# Shaping a minibinder against PncC

How can a small helical protein cover an aromatic ring that is surrounded by charges? This site on the nicotinamide-nucleotide amidohydrolase PncC, from Alphaproteobacteria, presents a loop with a phenylalanine between a glutamate and a lysine, and more charged groups lie nearby. Burying nonpolar surface is generally favorable, but taking water away from a charge is costly unless a polar partner takes its place.

Target sequence: MNVTDLLDEAKRLGVMIATAESCTGGMVAAALTDIPGSSAVVERSFVTYTNRAKQEMLGVKPTTLDAVGAVSEEVALEMAEGALAHAPVHLTVSITGIAGPGGSEFKPEGRVCFGLAGSGLPTTTETIEFGALGRDQVRLAARDHALKLLQTGLSRIAENQGG

Starting binder, 80 residues: RLEHFQNFLADMEKKDEVTEGEFEELYKQAKGAYAYFTKLFKSGNPALAEEAKEISKAAEGLERQVRRYAKKFGVEIPDN

Modelled complex:
């Protein structure tokens, strides 16, 4: 993934970006902001490591967390839409998953759920089973996938603008 | 084994209420489905990929059934 190209495309389209991270701990934001001049298109990031933080910062519903757990497409959806609602941005990606070591009570190590939300776009979600790669490798893989999702989101926005 | 979990889930989805004993069995079955998914996934065998996908769906369904009743029986689900 070429992050410079991602940011150049966002700039060309007039798109501001935010991230809603859990298991990646801010690694997506770090990859974006590692590029000089990224503040032109990266507005802010929400690192919501606890269920309480997801609720307070992004408006994730307690009933959703109770019903399906934090590592779910439902929570990823609410995180992405919450970030879109709580920042002056046009495109957001969310990441919630199990980096390890070990799985949670009912969910396997390496399961990561993603959300992609954008102004005027239907929110999409995805689950990837990265497997037991080790904590650092699952986090890196989730970071890279989130960057690819942002690229997909920019393409969808471009199609709407070019329509 | 996949059919067992799918049938158990279908039975649970028909219920309006469960006893404490039925909840304990549900919890066990949810854990079992997760363990079976893990076994299939770790095998890396592409012939088992569709079965792994299907057991993942069943395991998620069973987990949601556990969560449906957890508060009633005073059970907190650990989330890491």
């Amino acid at each position: 993934m070429n992050v410079t190209d991602l940011l150049d495309e966002a700039k060309r389209l007039g798109v501001m970006i935010a991230t809603a991270e859990s298991c990646t701990g801010g690694m997506v934001a770090a990859a974006l902001t590692d590029i000089p001049g990224s503040s032109a298109v990266v507005e802010r990031s929400f690192v919501t490591y606890t269920n309480r933080a997801k609720q307070e910062m992004l408006g994730v519903k307690p009933t959703t967390l109770d019903a399906v757990g934090a590592v779910s497409e439902e929570v990823a959806l609410e995180m992405a839409e919450g970030a879109l609602a709580h920042a002056p941005v046009h495109l957001t990606v969310s990441i919630t998953g199990i980096a390890g070591p070990g799985g949670s009570e009912f969910k396997p190590e390496g399961r990561v759920c993603f959300g992609l939300a954008g102004s005027g776009l239907p929110t999409t979600t995805e689950t990837i089973e990265f497997g037991a790669l080790g904590r650092d490798q699952v986090r890196l893989a989730a970071r890279d996938h989130a960057l690819k999702l942002l690229q997909t989101g920019l393409s969808r926005i471009a199609e709407n603008q070019g329509g | 084994r996949l059919e067992h979990f799918q049938n158990f889930l279908a039975d649970m989805e028909k219920k309006d209420e469960v006893t404490e004993g039925e909840f304990e069995e549900l919890y066990k079955q949810a854990k079992g489905a997760y363990a079976y998914f893990t076994k299939l996934f770790k095998s890396g065998n592409p012939a088992l990929a569709e079965e792994a996908k299907e057991i993942s769906k069943a395991a998620e369904g069973l987990e949601r059934q556990v969560r449906r009743y957890a508060k009633k029986f005073g059970v907190e689900i650990p989330d890491n």

The structures and all effects on binding come from a prediction model, so they are presumably reasonable guesses and not measurements.

At the start, the binder's second and third helices and its tail surround target F106. The second helix also reaches target E105, P108 and E129, while the third meets target E74, K107 and R111. Each variant is made from, and compared with, the best design so far, called the baseline. Replacements are always in the binder.

## 1. V66->A

Shortening V66 to alanine in the third helix ranks worse. Valine rests against target F106, whereas alanine only grazes it. Binder Y34 gains a hydrogen bond to target R111, but binder K31 loses its bond to the backbone of target E105. In this setting, the smaller side chain may support the target loop less well.

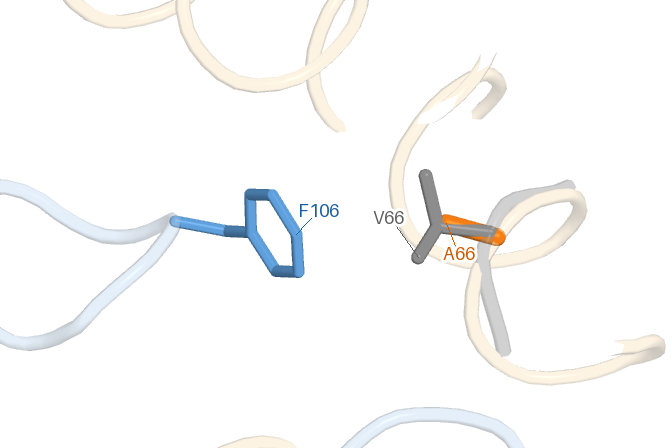
V66->A beside target F106, with the old side chain gray, the new one orange and the target blue. Dashes in these pictures mark polar contacts in a single prediction; a bond that most other predictions lack is treated as absent in the text.

## 2. E60->Y

E60->Y is predicted to diminish binding greatly. The glutamate, in the third helix, forms a salt bridge with target R111. Tyrosine removes the charge and adds bulk, either of which could matter, but the model cannot place this variant reliably enough to show new contacts.

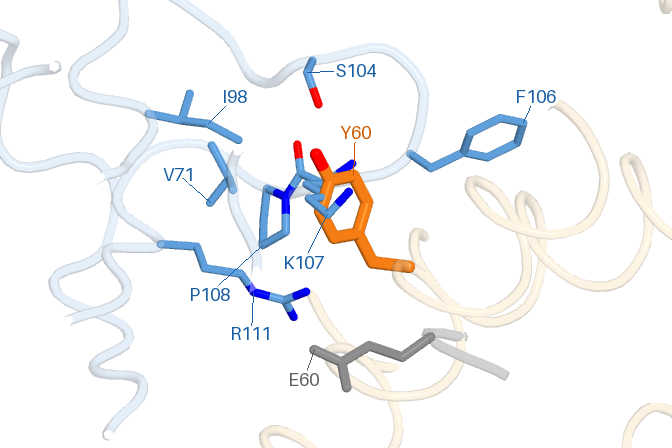
E60->Y laid onto the baseline's pose, among target residues including F106, K107 and R111.

## 3. R64->S

With R64->S, the design ranks far worse. Arginine reaches from the third helix across target V68 and pairs with target E74. Serine is short and neutral, so it probably does neither, although the variant's position on the target is uncertain.

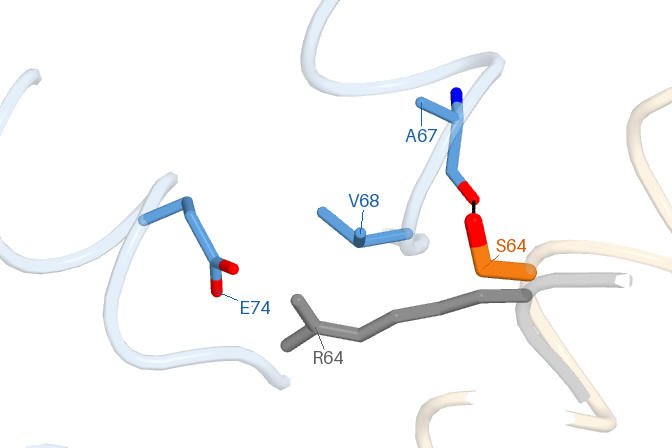
R64->S with target A67, V68 and E74.

## 4. K31->L, R67->Y and D79->A

Together, K31->L, R67->Y and D79->A rank far worse. In the baseline, binder K31 holds target E105 by both charge and backbone, binder R67 lies against target A67 and V68, and binder D79 only brushes the target. Losing the lysine's polar contacts is a plausible cause, but there is no dependable arrangement to inspect, and the effects cannot be separated.

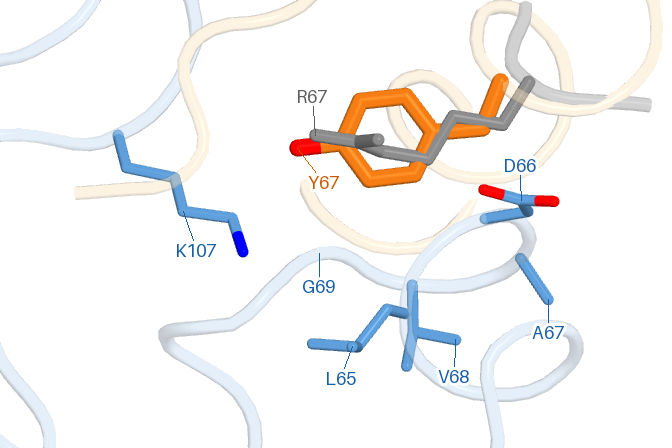
R67->Y near target A67, V68 and K107.

## 5. A30->G, R67->P and I77->R

A large drop in binding is predicted for A30->G, R67->P and I77->R. Binder A30 and I77 both touch target F106 in the baseline, while R67 meets target A67 and V68. Glycine and proline tend to destabilize helices, and arginine would bring charge toward the ring. These remain suspicions, since the model settles on no clear binding mode.

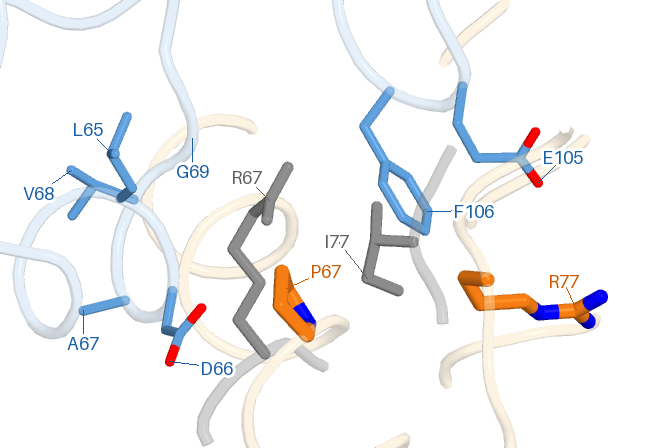
R67->P and I77->R overlaid on the baseline's pose, with target residues including A67, V68, E105 and F106.

## 6. A30->T

A30->T ranks far better and becomes the baseline. Both residues touch target F106 from the second helix. Threonine's extra methyl and hydroxyl groups may fill the space beside the ring more closely. The contacts alone do not explain so large a gain, as the only other change is that binder E63 stops resting against target K107.

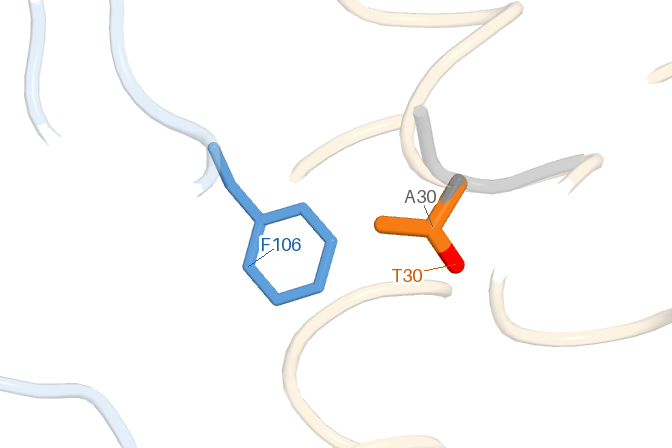
A30->T next to target F106.

## 7. Y34->H, E60->D and N80->T

The combination of Y34->H, E60->D and N80->T ranks worse. Binder Y34 spans target F106, K107 and P108; histidine retains only F106, adding a hydrogen bond to its backbone. Aspartate keeps the salt bridge to target R111, and the terminal threonine settles against target I98 and S104. Binder K31 loses its backbone bond to target E105. Reduced coverage of the loop may outweigh the additions.

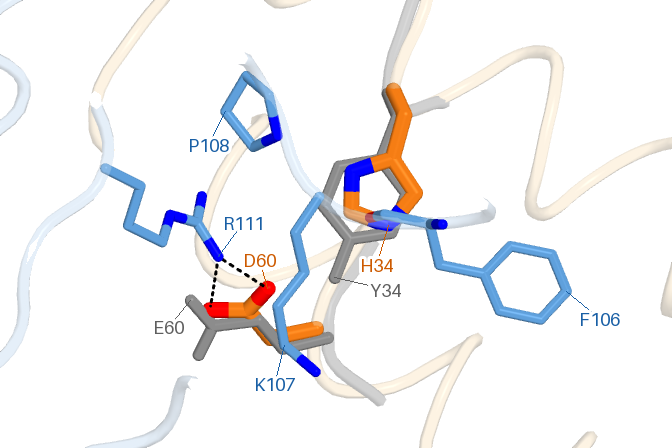
Y34->H and E60->D with target F106, K107, P108 and R111.

## 8. E60->D

On its own, E60->D is predicted to boost binding, and it is carried forward. The salt bridge to target R111 persists, and binder E63 again lies against target K107. Aspartate is shorter and less flexible than glutamate, which may suit the spacing here. This suggests that the previous setback comes from Y34->H, N80->T or the combination.

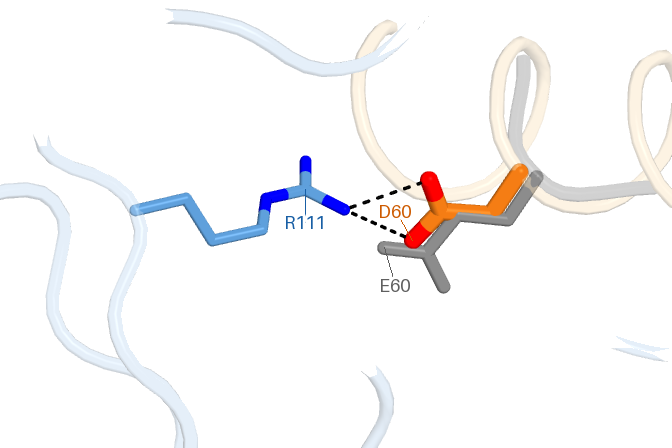
E60->D facing target R111.

## 9. Y27->W, Y34->K and I77->F

Combining Y27->W, Y34->K and I77->F gives a far worse ranking. The new rings at binder positions 27 and 77 preserve contact with target E105 and F106. Lysine at 34 bonds to the backbone of target S104 and E105 but gives up P108. Binder F41 and D79 gain contacts, while target E105 loses its backbone bond from binder K31 and its contact with binder P78. The larger rings may crowd the loop, though no replacement is isolated.

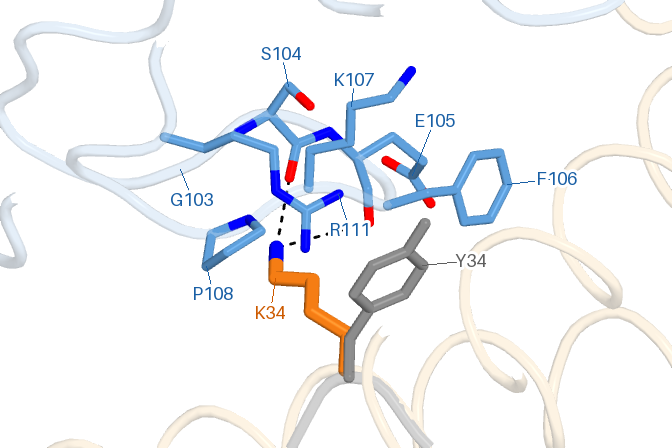
Y34->K alongside the target loop from G103 to P108 and target R111.

## 10. K42->E, V66->A and E76->S

The variant with K42->E, V66->A and E76->S ranks better, so all three enter the baseline. Binder positions 42 and 76 have no lasting target contact before or after. Alanine at 66 now sits against target F106, and binder D79 gains contact with target G69.

V66->A alone ranks worse in the starting design. Perhaps binder T30 and D60 now seat the target differently, or the accompanying replacements offset a cost. A replacement's outcome in one background need not carry over to another.

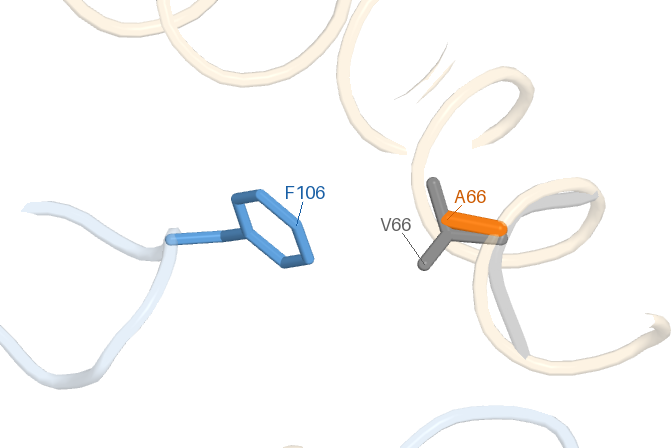
V66->A and target F106.

## 11. T30->L

T30->L is expected to diminish binding sharply. Leucine still touches target F106, but binder A66 no longer does. Binder K31 also loses its backbone bond to target E105, and binder E63 its close fit against target K107. With threonine ahead of both alanine and leucine, the position seems to have room for only a modest side chain.

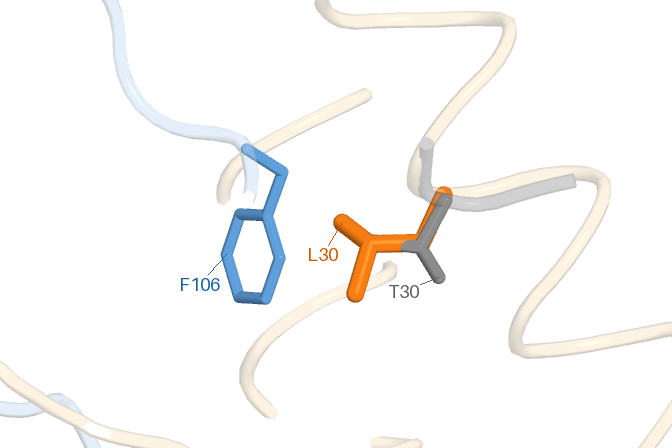
T30->L beside target F106.

## 12. A66->M

Lengthening A66 to methionine ranks worse. Contact with target F106 remains, and binder R64 gains contact with target V68, but binder Y27 and P78 no longer rest against target E105. The longer chain may nudge the loop away from these partners.

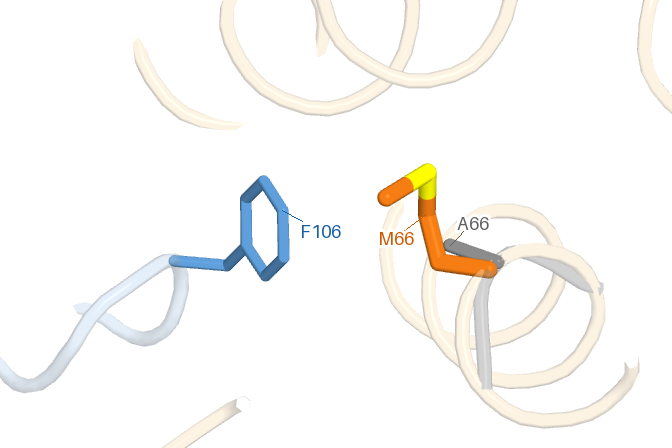
A66->M with target F106.

## 13. K31->Y, F37->H and I77->N

For K31->Y, F37->H and I77->N, predicted binding falls steeply. Tyrosine keeps lysine's contact with target F106 but loses its salt bridge and hydrogen bond to E105. Histidine touches target E129 without reaching P108. Asparagine leaves target E105 and F106 for a hydrogen bond to target D66. Binder Y34, E63 and A66 also lose loop contacts, suggesting a general loosening that cannot be assigned to one replacement.

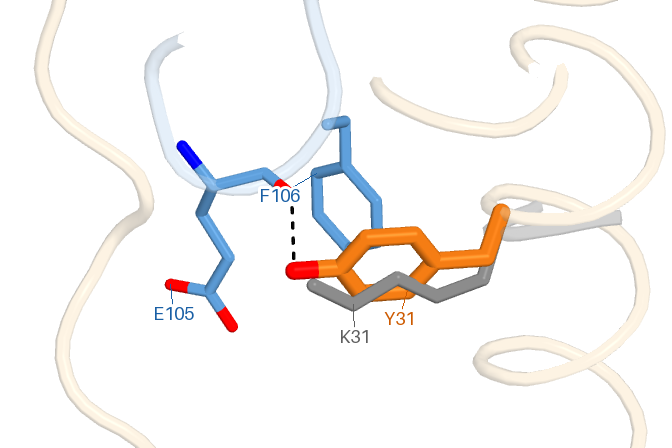
K31->Y near target E105 and F106.

## 14. F37->Y

F37->Y, which adds a hydroxyl in the second helix, ranks worse. The ring still lies against target P108 and E129 and gains a hydrogen bond to E129, while binder E63 loses its close fit against target K107. The new bond may not repay the cost of taking water from the polar groups.

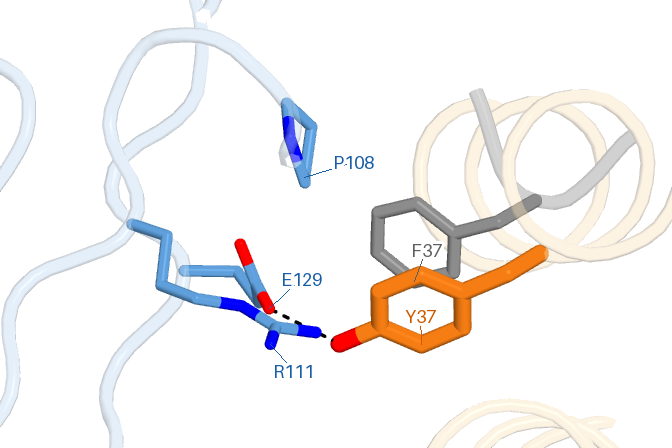
F37->Y among target P108, R111 and E129.

## 15. K31->L, Y34->I and R64->V

Introducing K31->L, Y34->I and R64->V leaves the design ranked far worse. Leucine touches target F106 but cannot replace lysine's bonds to E105. Isoleucine keeps target F106 and K107 but misses P108. Valine forfeits the salt bridge to target E74 and only skims target A67 and V68. As a group, these nonpolar side chains appear to lack the necessary reach and charge.

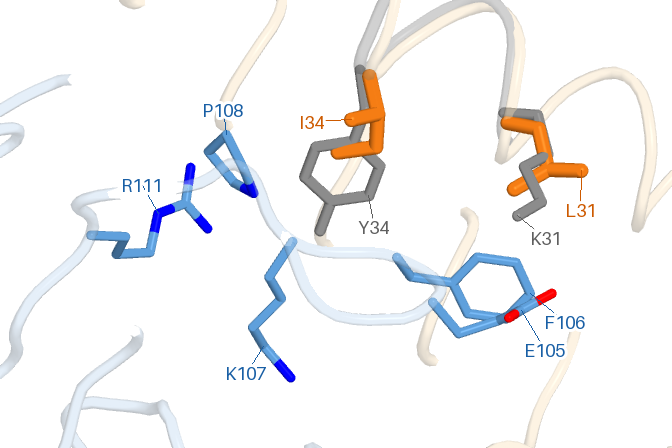
Y34->I and K31->L with target E105 through P108 and R111.

## 16. Y27->R

The model predicts that Y27->R diminishes binding. From the second helix, tyrosine hydrogen-bonds to target E105 and lies against both E105 and F106. Arginine offers only a salt bridge to E105, and binder K31 loses its bond to that residue's backbone. Charge pairing seems a poor trade for a ring that serves both neighbors.

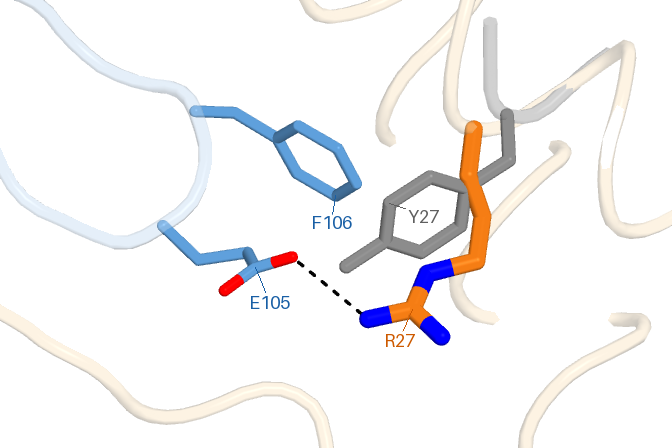
Y27->R next to target E105 and F106.

## 17. F41->W

F41->W leaves the ranking essentially unchanged, and the baseline keeps phenylalanine. Tryptophan maintains contact with target E129 and adds a hydrogen bond to its backbone, but loses contact with target G131. The gain and loss may cancel.

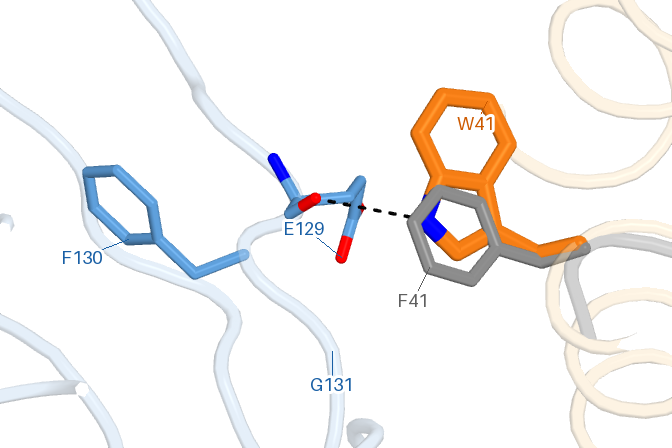
F41->W beside target E129, F130 and G131.

## 18. Y27->R, D60->K and Y69->L

With Y27->R, D60->K and Y69->L, the variant ranks far worse. Arginine pairs with target E105 and touches F106, while binder K31 loses both its salt bridge and its backbone bond to E105. Lysine at 60 abandons target R111 for target E74, and binder position 69 has no persistent contact either way. The binder's tail gains backbone hydrogen bonds, but binder Y34 loses target P108. The altered charge pairing probably contributes, though the charge reversal is not tested alone.

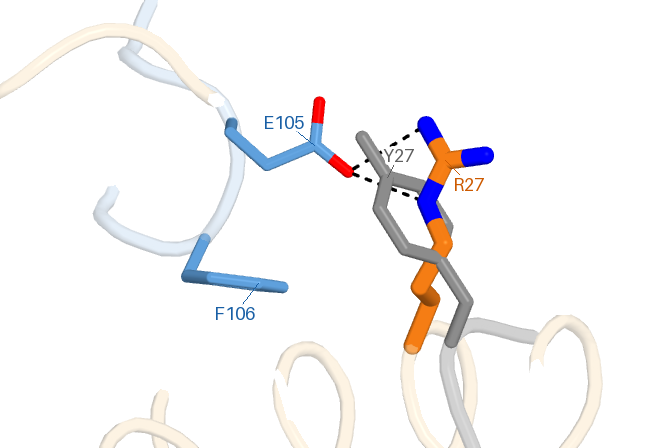
Y27->R with target E105 and F106.

## The resulting design

The best design is variant 10, which carries A30->T, K42->E, E60->D, V66->A and E76->S. It ranks far better than the start, and its interface is predicted with confidence.

Final sequence: RLEHFQNFLADMEKKDEVTEGEFEELYKQTKGAYAYFTKLFESGNPALAEEAKEISKAADGLERQARRYAKKFGVSIPDN

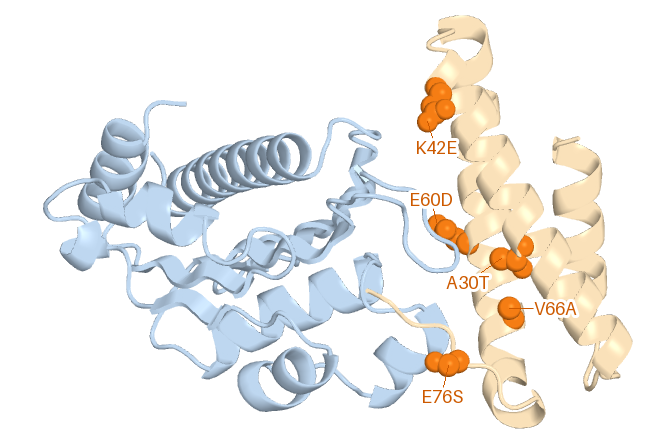
The final complex, with the target pale blue, the binder pale orange and side chains that differ from the start as orange spheres.

## What this target wants from a binder

The predictions favor a close enclosure of target F106 by binder Y27, T30, K31, Y34, E63, A66 and I77. Threonine at 30 gives the clearest gain, ahead of alanine and leucine. At 66, alanine ranks above methionine, but its merit relative to valine is unresolved. Tyrosine is favored over arginine at 27 and probably suits 34, although that position changes only in combinations.

Around the ring, the predictions favor matched charges: binder K31 with target E105, an acid at binder 60, preferably aspartate, with target R111, and binder R64 with target E74. The evidence for K31 also comes from combined replacements. Near target E129, phenylalanine ranks above tyrosine at binder 37, while 41 accepts phenylalanine or tryptophan.

The predictions argue against bulky replacements at binder 30 and 66, against removing those charge partners, and against giving up coverage of the target loop for a new polar contact. An added hydrogen bond or salt bridge is worth judging together with whatever its neighbors lose.